On coactosin-like protein, this antibody covers a patch of acidic loops flanked by helices that carry basic side chains. The design is an Fv, a pair of heavy and light variable domains.

Target sequence: MATKIDKEACREAYNLVRDDATEVNWVTFKYNGSTIVPGDQGVDYETFKRKCTDDVRLFGFVRFTTGDAMSKRVKFALITWIGEDVSGLQRAKTGTDKTLVKEVVQNFAKEFVISDHKELDEDYIKNELKKAGGANYDAQTE

Starting design: VH: EVQLQQSGAELVKPGASVKLSCTASGFIFALRAIHWVKQRPEQGLEWIGRIVAARNSIKYDPKFQGKATITADTSSNTAYLQLSSLTSEDTAVYYCARGGYFQYWGQGTTLTVSS VL: DIVLTQSQKFMSTSVGDRVSVTCKASQNVGSSLAWYQQKPGQSPKALIYSASRRASGVPDRFTGSGSGTDFTLTISNVQSEDLAEYFCQQYYVFPLTFGGGTKLEIK

Here is the predicted structure of the unmutated complex.
């Protein structure tokens, strides 16, 4: 069964996160049968993390603010969450299906494929996003 | 450190029911799948089912449908396996385990069904 | 259901030898296959996942190979503590299923 995506609905969800005027900092895209559709949305990143359970596969588009008081930057991540209890068949299919999500989610600093809750840690993600857009200063902190 | 601590051995009579427990620590219980596995010497390892508590998402092997009931209590980080209408075929060691492949196992609970 | 067949129920070897435990799946399971070691009186311990990846803390002498339907666990330089039963398990589709096991004796 070929996977489909509800492009119009998913684009609308993507735009909520891109829009600086909304309070929406993250959205998920989930499977409804063989169709990828919008899932949940929210403000608090810890609530996004709690959507990432072992039995689900989902895609998250998440706004992060990185840097310090003097140099704050907004960066977006595309997170593919594949729970550890997701079958091997579904895991393989999700790997190919993320290209459909990228037709809708086009502008982000970095993509992550995650199955381990430790890799969802906010500080870890922010550090990886800083590396993706880093200036000369970031290279020196190593 | 991840730990799965199971309840102690049970000796029960045919026809009764029993509820085995598996208490988790070292990870966020509600988000992880907890599996139950039965082991008998001649039958080997048999997957019974699993639960993800946050979504109350439960799957069973069809062979255990009606025999096994899997539940969880997030306030105590404990998963339960209830077995009903016990027969001698239910005499086994029962393990809880975490993962889609099982990185972490409980110590096992021996259930003996005897008159 | 996917049936996993371990054709050898018993194997006998000596310290220092190299042995191979086989597992055949009734259907293609890709690389979604794990191997477990179970010593007498103990819970199973994960050795290999994704057909060929060692679990944390597993010695280098344990290697997994294969994909699809034919899988092998190889133990190089067998040690006396490797006395155990070895099981394969597929996690490609539900229900999850196990091989019947192979008991390894050390002489």
């Amino acid at each position: 069964m070929a996977t489909k995506i509800d492009k119009e609905a998913c684009r609308e969800a993507y735009n909520l996160v891109r829009d600086d005027a909304t309070e929406v900092n993250w959205v998920t895209f989930k499977y409804n049968g063989s169709t990828i559709v919008p899932g949940d949305q929210g403000v608090d990143y810890e609530t996004f993390k709690r959507k990432c359970t072992d039995d689900v596969r989902l895609f998250g588009f998440v706004r992060f603010t990185t840097g310090d008081a003097m140099s704050k930057r907004v960066k977006f991540a595309l997170i593919t969450w594949i729970g550890e209890d997701v079958s091997g068949l579904q895991r393989a299919k999700t790997g190919t299906d993320k290209t459909l999500v990228k037709e809708v989610v086009q502008n982000f600093a970095k993509e992550f494929v995650i199955s381990d809750h430790k890799e969802l840690d906010e500080d870890y993600i922010k550090n990886e996003l800083k590396k993706a857009g880093g200036a000369n200063y970031d290279a020196q902190t190593e | 450190e991840v730990q799965l601590q199971q309840s102690g051995a049970e000796l029960v009579k045919p026809g009764a029911s029993v509820k085995l427990s598996c208490t988790a620590s070292g990870f966020i219980f509600a988000l992880r799948a907890i599996h139950w596995v039965k082991q008998r010497p001649e039958q080997g390892l048999e997957w019974i089912g699993r639960i993800v508590a946050a979504r109350n998402s439960i799957k069973y092997d069809p062979k255990f449908q009606g025999k096994a009931t899997i539940t969880a209590d997030t306030s105590s980080n404990t998963a339960y396996l209830q077995l009903s209408s016990l027969t001698s075929e239910d005499t086994a060691v029962y393990y809880c385990a975490r993962g889609g492949y099982f990185q972490y196992w409980g110590q096992g609970t021996t259930l003996t069904v005897s008159s | 259901d996917i049936v996993l067949t371990q054709s050898q129920k018993f194997m006998s070897t000596s310290v220092g030898d190299r042995v191979s435990v086989t597992c055949k799946a009734s259907q293609n399971v890709g690389s979604s296959l794990a191997w477990y070691q179970q010593k007498p009186g103990q819970s199973p311990k994960a050795l290999i996942y994704s057909a060929s990846r060692r679990a944390s803390g597993v010695p280098d002498r344990f290697t997994g190979s294969g994909s699809g339907t034919d899988f092998t666990l190889t133990i190089s330089n067998v040690q006396s503590e490797d006395l155990a039963e070895y099981f394969c398990q597929q996690y490609y589709v539900f229900p999850l299923t196990f091989g019947g096991g192979t008991k390894l004796e050390i002489k």

Numbering runs sequentially along each chain. Antibody residues are marked heavy or light, and unmarked residues are the target's. Every structure here, like every gain, loss or tie, is computed rather than measured. The starting design is the first lead.

## Heavy 31 and 57

What does heavy p.Leu31Asp + p.Ser57Asn do? Heavy Leu31 rests against the target's Thr53 and His117, with a backbone hydrogen bond to Asp54, while heavy Ser57 hydrogen-bonds to Asp55.

Predicted binding is unchanged, so the lead stays. Heavy Asp31 adds a salt bridge to Arg50 and heavy Asn57 fits against Asp55, but heavy Arg55 loses its packing there, perhaps offsetting the gains.

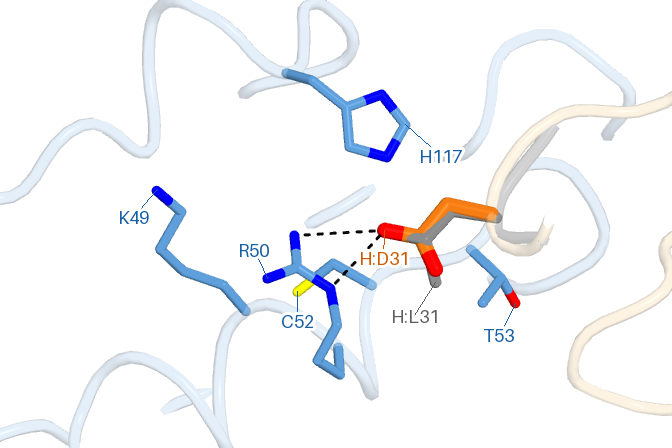
Heavy p.Leu31Asp near Arg50, Thr53 and His117, with the old side chain gray, the new one orange and target residues blue. Only one of the repeated predictions is pictured each time, with dashes for its possible hydrogen bonds; the text counts only contacts that most of the models share.

## Heavy 32 and 57

How does heavy p.Arg32Phe + p.Ser57His fare? Heavy Arg32 forms salt bridges with Asp54 and Glu84 and touches His117; heavy Ser57 bonds to Asp55.

This candidate is a far poorer predicted binder, with no reliable docked structure. Removing a positive charge from an acidic patch is a plausible cause, though either mutation could be responsible.

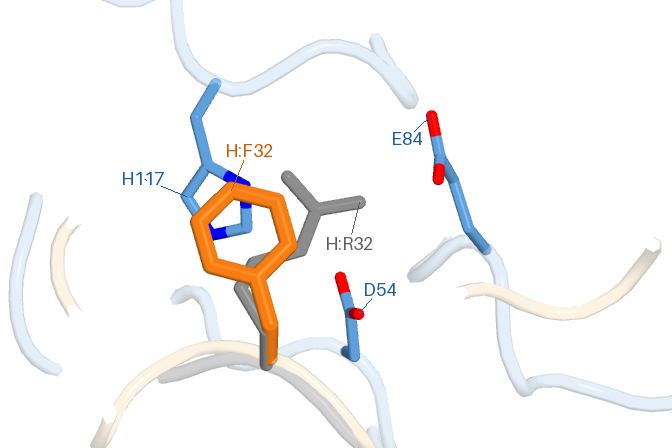
Heavy p.Arg32Phe with Asp54, Glu84 and His117.

## Heavy 33 and light 92

What about heavy p.Ala33Lys + light p.Tyr92Ile? Heavy Ala33 touches Asp85 and bonds to Asp54 through its backbone. Light Tyr92 lies against Gly88 and Leu89, making backbone hydrogen bonds with them.

Predicted binding is sharply reduced, and the complex cannot be modelled confidently. Lysine may crowd the alanine's space, or the aromatic ring may be missed.

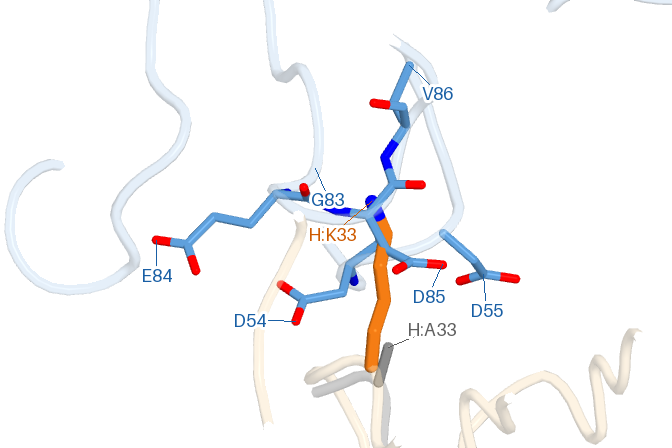
Heavy p.Ala33Lys, overlaid on the earlier design's pose, near Asp54, Glu84 and Asp85.

## Arginine at heavy 57

What happens when heavy p.Ser57Arg replaces the serine that hydrogen-bonds to Asp55?

The candidate ranks lower. The new arginine forms a salt bridge with Asp55, but heavy Arg55 loses its own, along with its packing against Thr53 and Asp55. The arginines appear to compete for the same carboxylate.

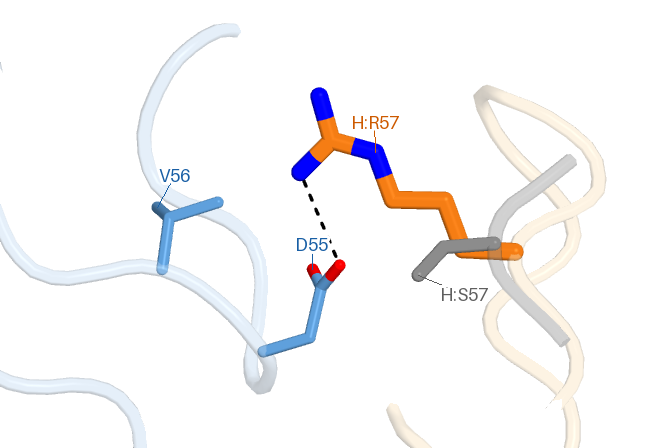
Heavy p.Ser57Arg beside Asp55 and Val56.

## Leucine at light 92

Can light p.Tyr92Leu stand in for the tyrosine lying against Gly88 and Leu89?

It is expected to be a much weaker binder, and its placement is uncertain. Leucine can make the same backbone bonds in principle, so the loss probably reflects the side chain: a flat ring may suit the exposed backbone at glycine.

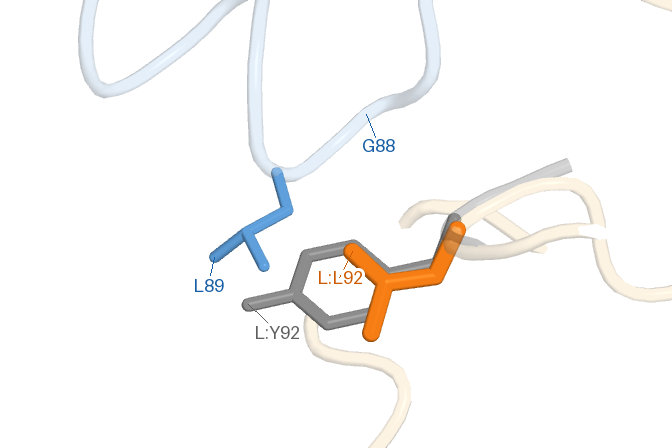
Light p.Tyr92Leu with Gly88 and Leu89.

## Asparagine at heavy 57

What does heavy p.Ser57Asn do alone, in place of serine's hydrogen bond to Asp55?

The mutation is predicted to be neutral and is not kept. Asparagine preserves the bond and adds some packing, apparently without displacing heavy Arg55.

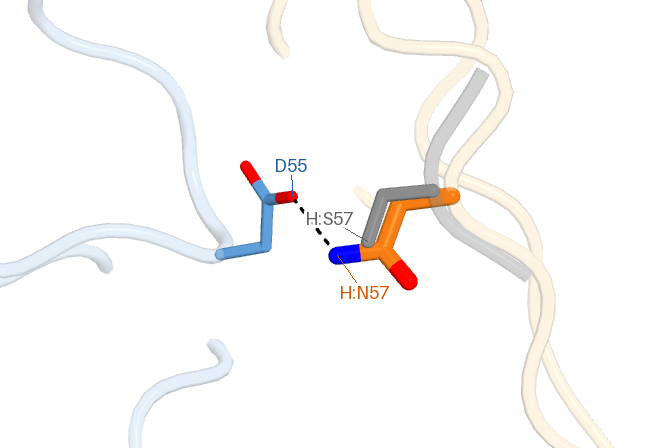
Heavy p.Ser57Asn next to Asp55.

## Tryptophan at heavy 55

How does heavy p.Arg55Trp affect a position that spans Thr53, Asp55 and Val56 and forms a salt bridge with Asp55?

It is predicted to be strongly deleterious, leaving no trustworthy pose. Tryptophan offers plenty of surface, but likely cannot replace arginine's charge and flexible reach.

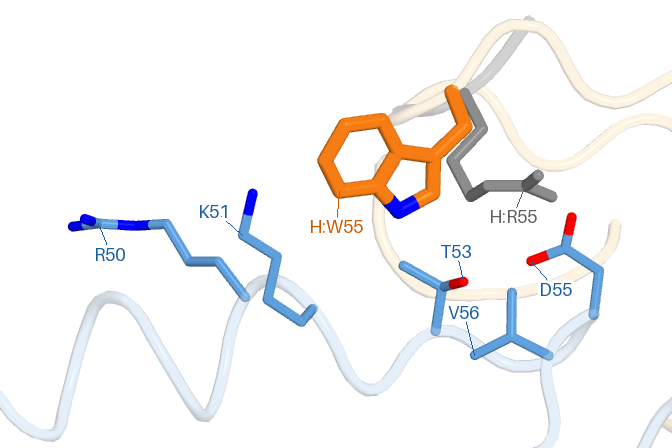
Heavy p.Arg55Trp near Thr53, Asp55 and Val56.

## Heavy 33 and 55

What follows from heavy p.Ala33Ile + p.Arg55Ile? The alanine contacts Asp54 and Asp85, and the arginine pairs with Asp55.

This candidate ranks far lower and has no dependable binding geometry. Losing the arginine's charge fits the tryptophan result, although added bulk at heavy 33 may also contribute.

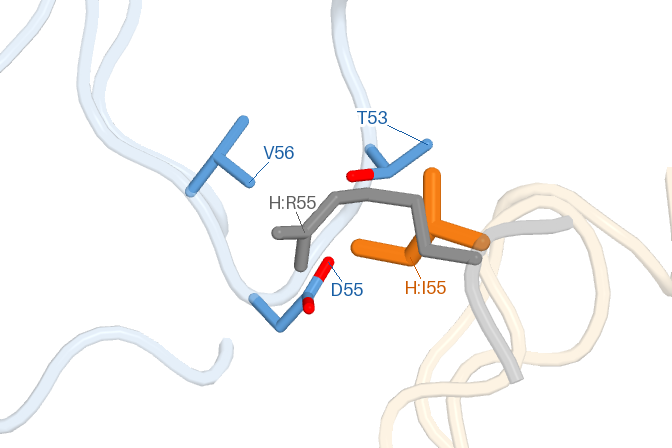
Heavy p.Arg55Ile, overlaid on the earlier design's pose, with Thr53, Asp55 and Val56.

## Leucine at heavy 32

What if heavy p.Arg32Leu replaces the arginine that pairs with Asp54 and Glu84?

The result is a poorer predicted binder. Leucine only grazes Asp54 and His117. Heavy Arg98 picks up a salt bridge to Asp54 and heavy Ala33 packs against it, but these seem insufficient compensation.

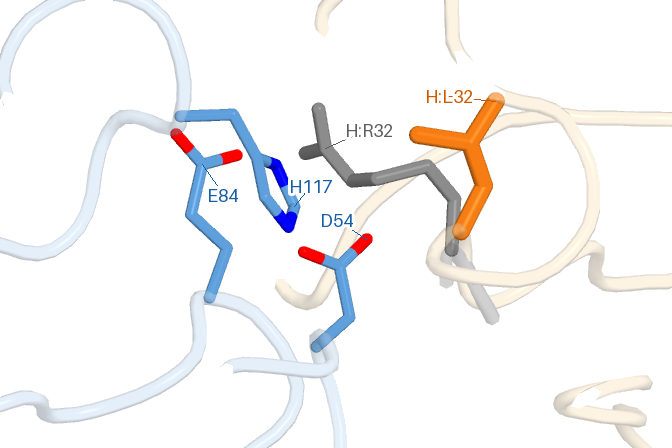
Heavy p.Arg32Leu among Asp54, Glu84 and His117.

## Tyrosine at light 94

How does light p.Phe94Tyr, which adds a hydroxyl to the ring resting on Ser87, compare?

Predicted binding is reduced. Tyrosine hydrogen-bonds to the backbone of Asp85 but gives up the Ser87 contact. The longer side chain may fit less comfortably.

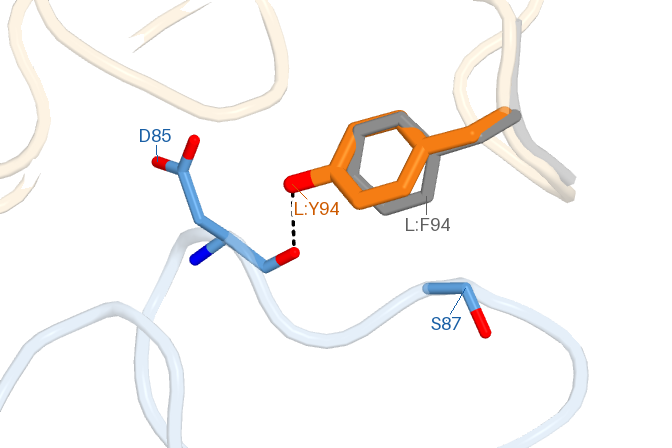
Light p.Phe94Tyr with Asp85 and Ser87.

## Glutamate at heavy 28

Does heavy p.Ile28Glu matter, given that the isoleucine only brushes Arg50?

The candidate ranks level with the current lead, which stays. Glutamate finds no lasting partner, and heavy Arg32 loses contact with His117. An opposite charge nearby does not guarantee a salt bridge.

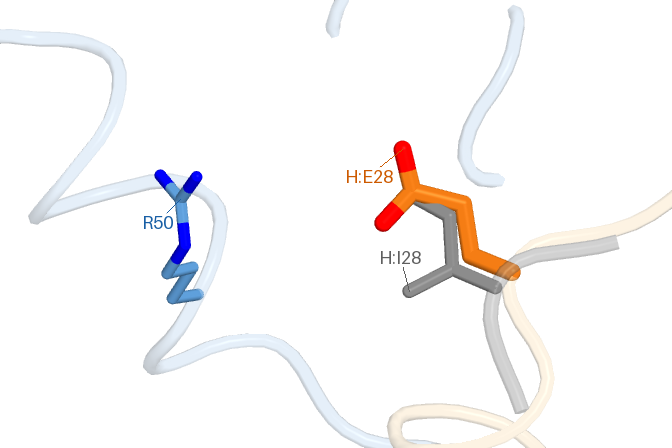
Heavy p.Ile28Glu near Arg50.

## Methionine at heavy 28

And heavy p.Ile28Met, at the same glancing contact with Arg50?

Predicted binding is again unchanged, and the lead stands. Methionine merely skims His117, suggesting that this position is too peripheral to contribute much.

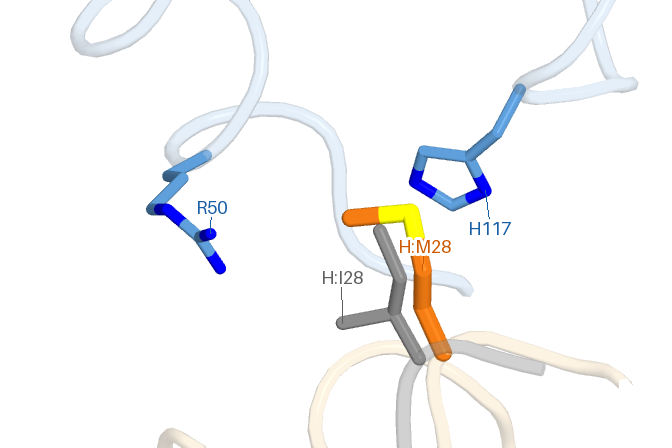
Heavy p.Ile28Met with Arg50 and His117.

## Proline at light 92

What does light p.Tyr92Pro do where tyrosine packs and makes backbone bonds with Gly88 and Leu89?

It is a much poorer predicted binder, without a credible pose. Like leucine, proline lacks the aromatic ring, and it also constrains the loop's backbone.

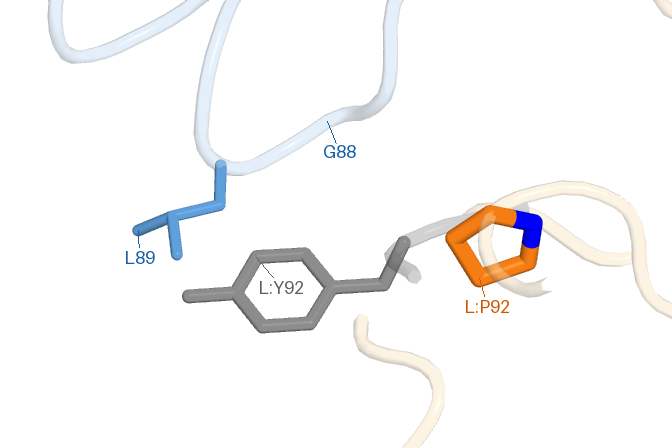
Light p.Tyr92Pro beside Gly88 and Leu89.

## Heavy 57 and light 32

How does heavy p.Ser57Asn + light p.Ser32Arg fare? Heavy Ser57 bonds to Asp55, while light Ser32 scarcely reaches Gly88.

Predicted binding is improved, and this becomes the current lead. Heavy Asn57 bonds to and packs against Asp55. Light Arg32 hydrogen-bonds to the Glu84 backbone and lies along Arg91, despite their like charges. Light Phe94 now meets Asp85, while backbone bonds from light Tyr91 to Gly88 and light Tyr92 to Leu89 disappear. Since the asparagine alone is neutral, the arginine's longer reach probably drives the gain.

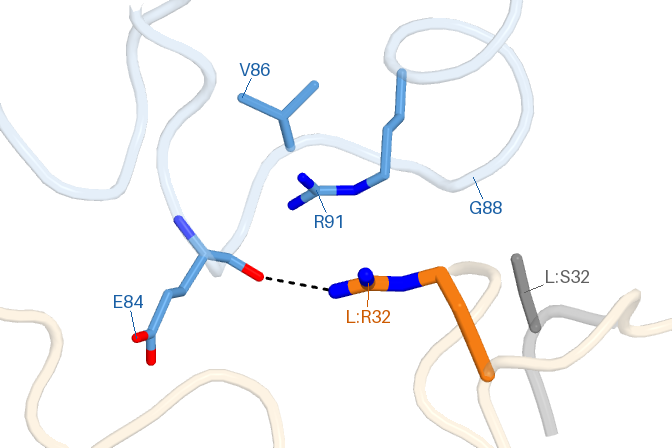
Light p.Ser32Arg with Glu84, Gly88 and Arg91.

## Aspartate at heavy 31

What does heavy p.Leu31Asp do in this background, where the leucine touches Arg50, Thr53 and His117?

The candidate is expected to be a stronger binder and takes the lead. Aspartate forms a salt bridge with Arg50 and keeps the backbone bond to Asp54. Heavy Arg55 gains hydrogen bonds to Thr53 and the Lys51 backbone, though heavy Arg32 loses its bridge to Glu84. The same mutation gives no gain with heavy Asn57 alone, so its value seems to depend on light Arg32.

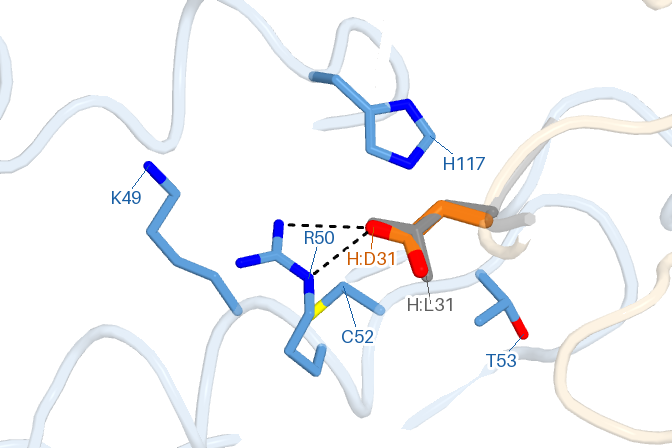
Heavy p.Leu31Asp near Arg50, Thr53 and His117.

## Heavy 28 and 31

What comes of heavy p.Ile28Leu + p.Asp31Glu? The isoleucine grazes Arg50, and the aspartate forms a salt bridge with it.

The pair is predicted to be deleterious. Heavy Leu28 stays marginal, while heavy Glu31 touches Arg50 without the salt bridge. Glutamate's extra length is the likelier culprit, although neither mutation is tested alone.

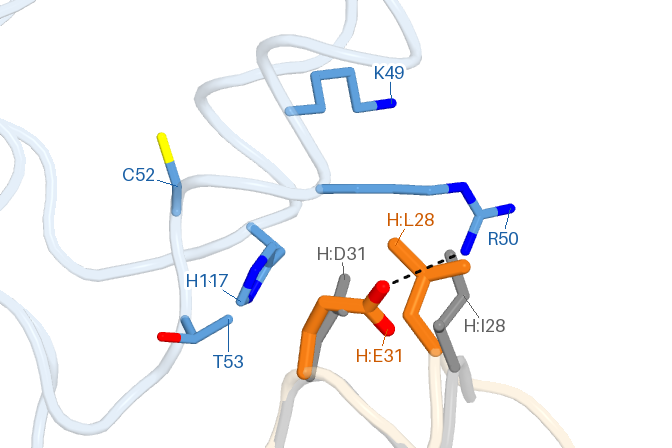
Heavy p.Ile28Leu + p.Asp31Glu with Arg50, Thr53 and His117.

## Histidine at light 94

How does light p.Phe94His change things, with the phenylalanine now resting against Asp85?

This is a better predicted binder and becomes the current lead. Histidine hydrogen-bonds to Asp85, and heavy Ala33 and heavy Arg50 pack against that residue, while heavy His35 loses its bond to it. A compact polar ring may suit the carboxylate better than phenylalanine or the longer tyrosine, though tyrosine is tested on a different lead.

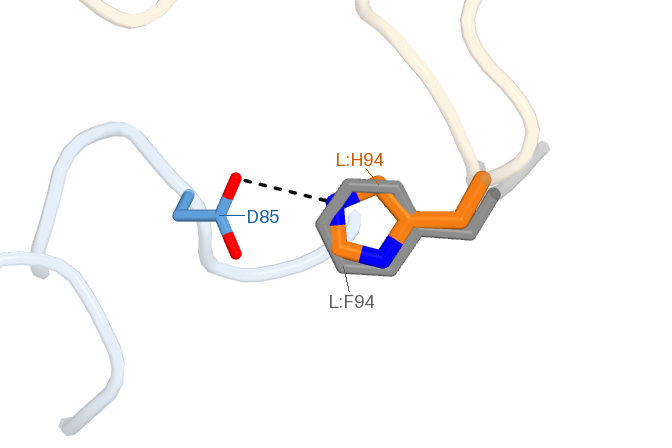
Light p.Phe94His beside Asp85.

## What the target wants

The best design carries heavy p.Leu31Asp + p.Ser57Asn and light p.Ser32Arg + p.Phe94His. It is a far better predicted binder than the start, with a confidently modelled interface.

Final design: VH: EVQLQQSGAELVKPGASVKLSCTASGFIFADRAIHWVKQRPEQGLEWIGRIVAARNNIKYDPKFQGKATITADTSSNTAYLQLSSLTSEDTAVYYCARGGYFQYWGQGTTLTVSS VL: DIVLTQSQKFMSTSVGDRVSVTCKASQNVGSRLAWYQQKPGQSPKALIYSASRRASGVPDRFTGSGSGTDFTLTISNVQSEDLAEYFCQQYYVHPLTFGGGTKLEIK

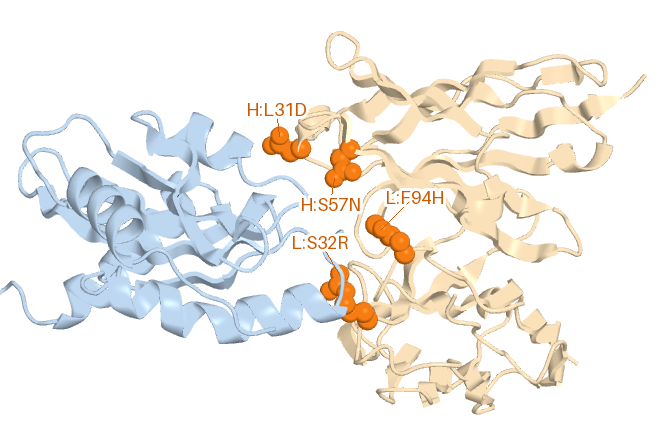
The final complex, with the target pale blue, the binder pale orange and side chains that differ from the start as orange spheres.

The predictions favor arginines facing the acidic loops: heavy Arg32 at Asp54, heavy Arg55 at Asp55, heavy Arg50 at Asp85, and light Arg32 at Glu84, where it forms a salt bridge in the final model. Alongside these, they favor a short acidic side chain at heavy 31 for the target's Arg50, histidine at light 94 for Asp85, and tyrosine at light 92 against Gly88. Serine or asparagine serves at heavy 57, and heavy 28 appears to matter little.

They argue against hydrophobic replacements for heavy Arg32 or heavy Arg55, a competing arginine at heavy 57, losing the ring at light 92, and tyrosine at light 94. Keeping heavy Ala33 small is prudent, though larger residues there are tested only in combination.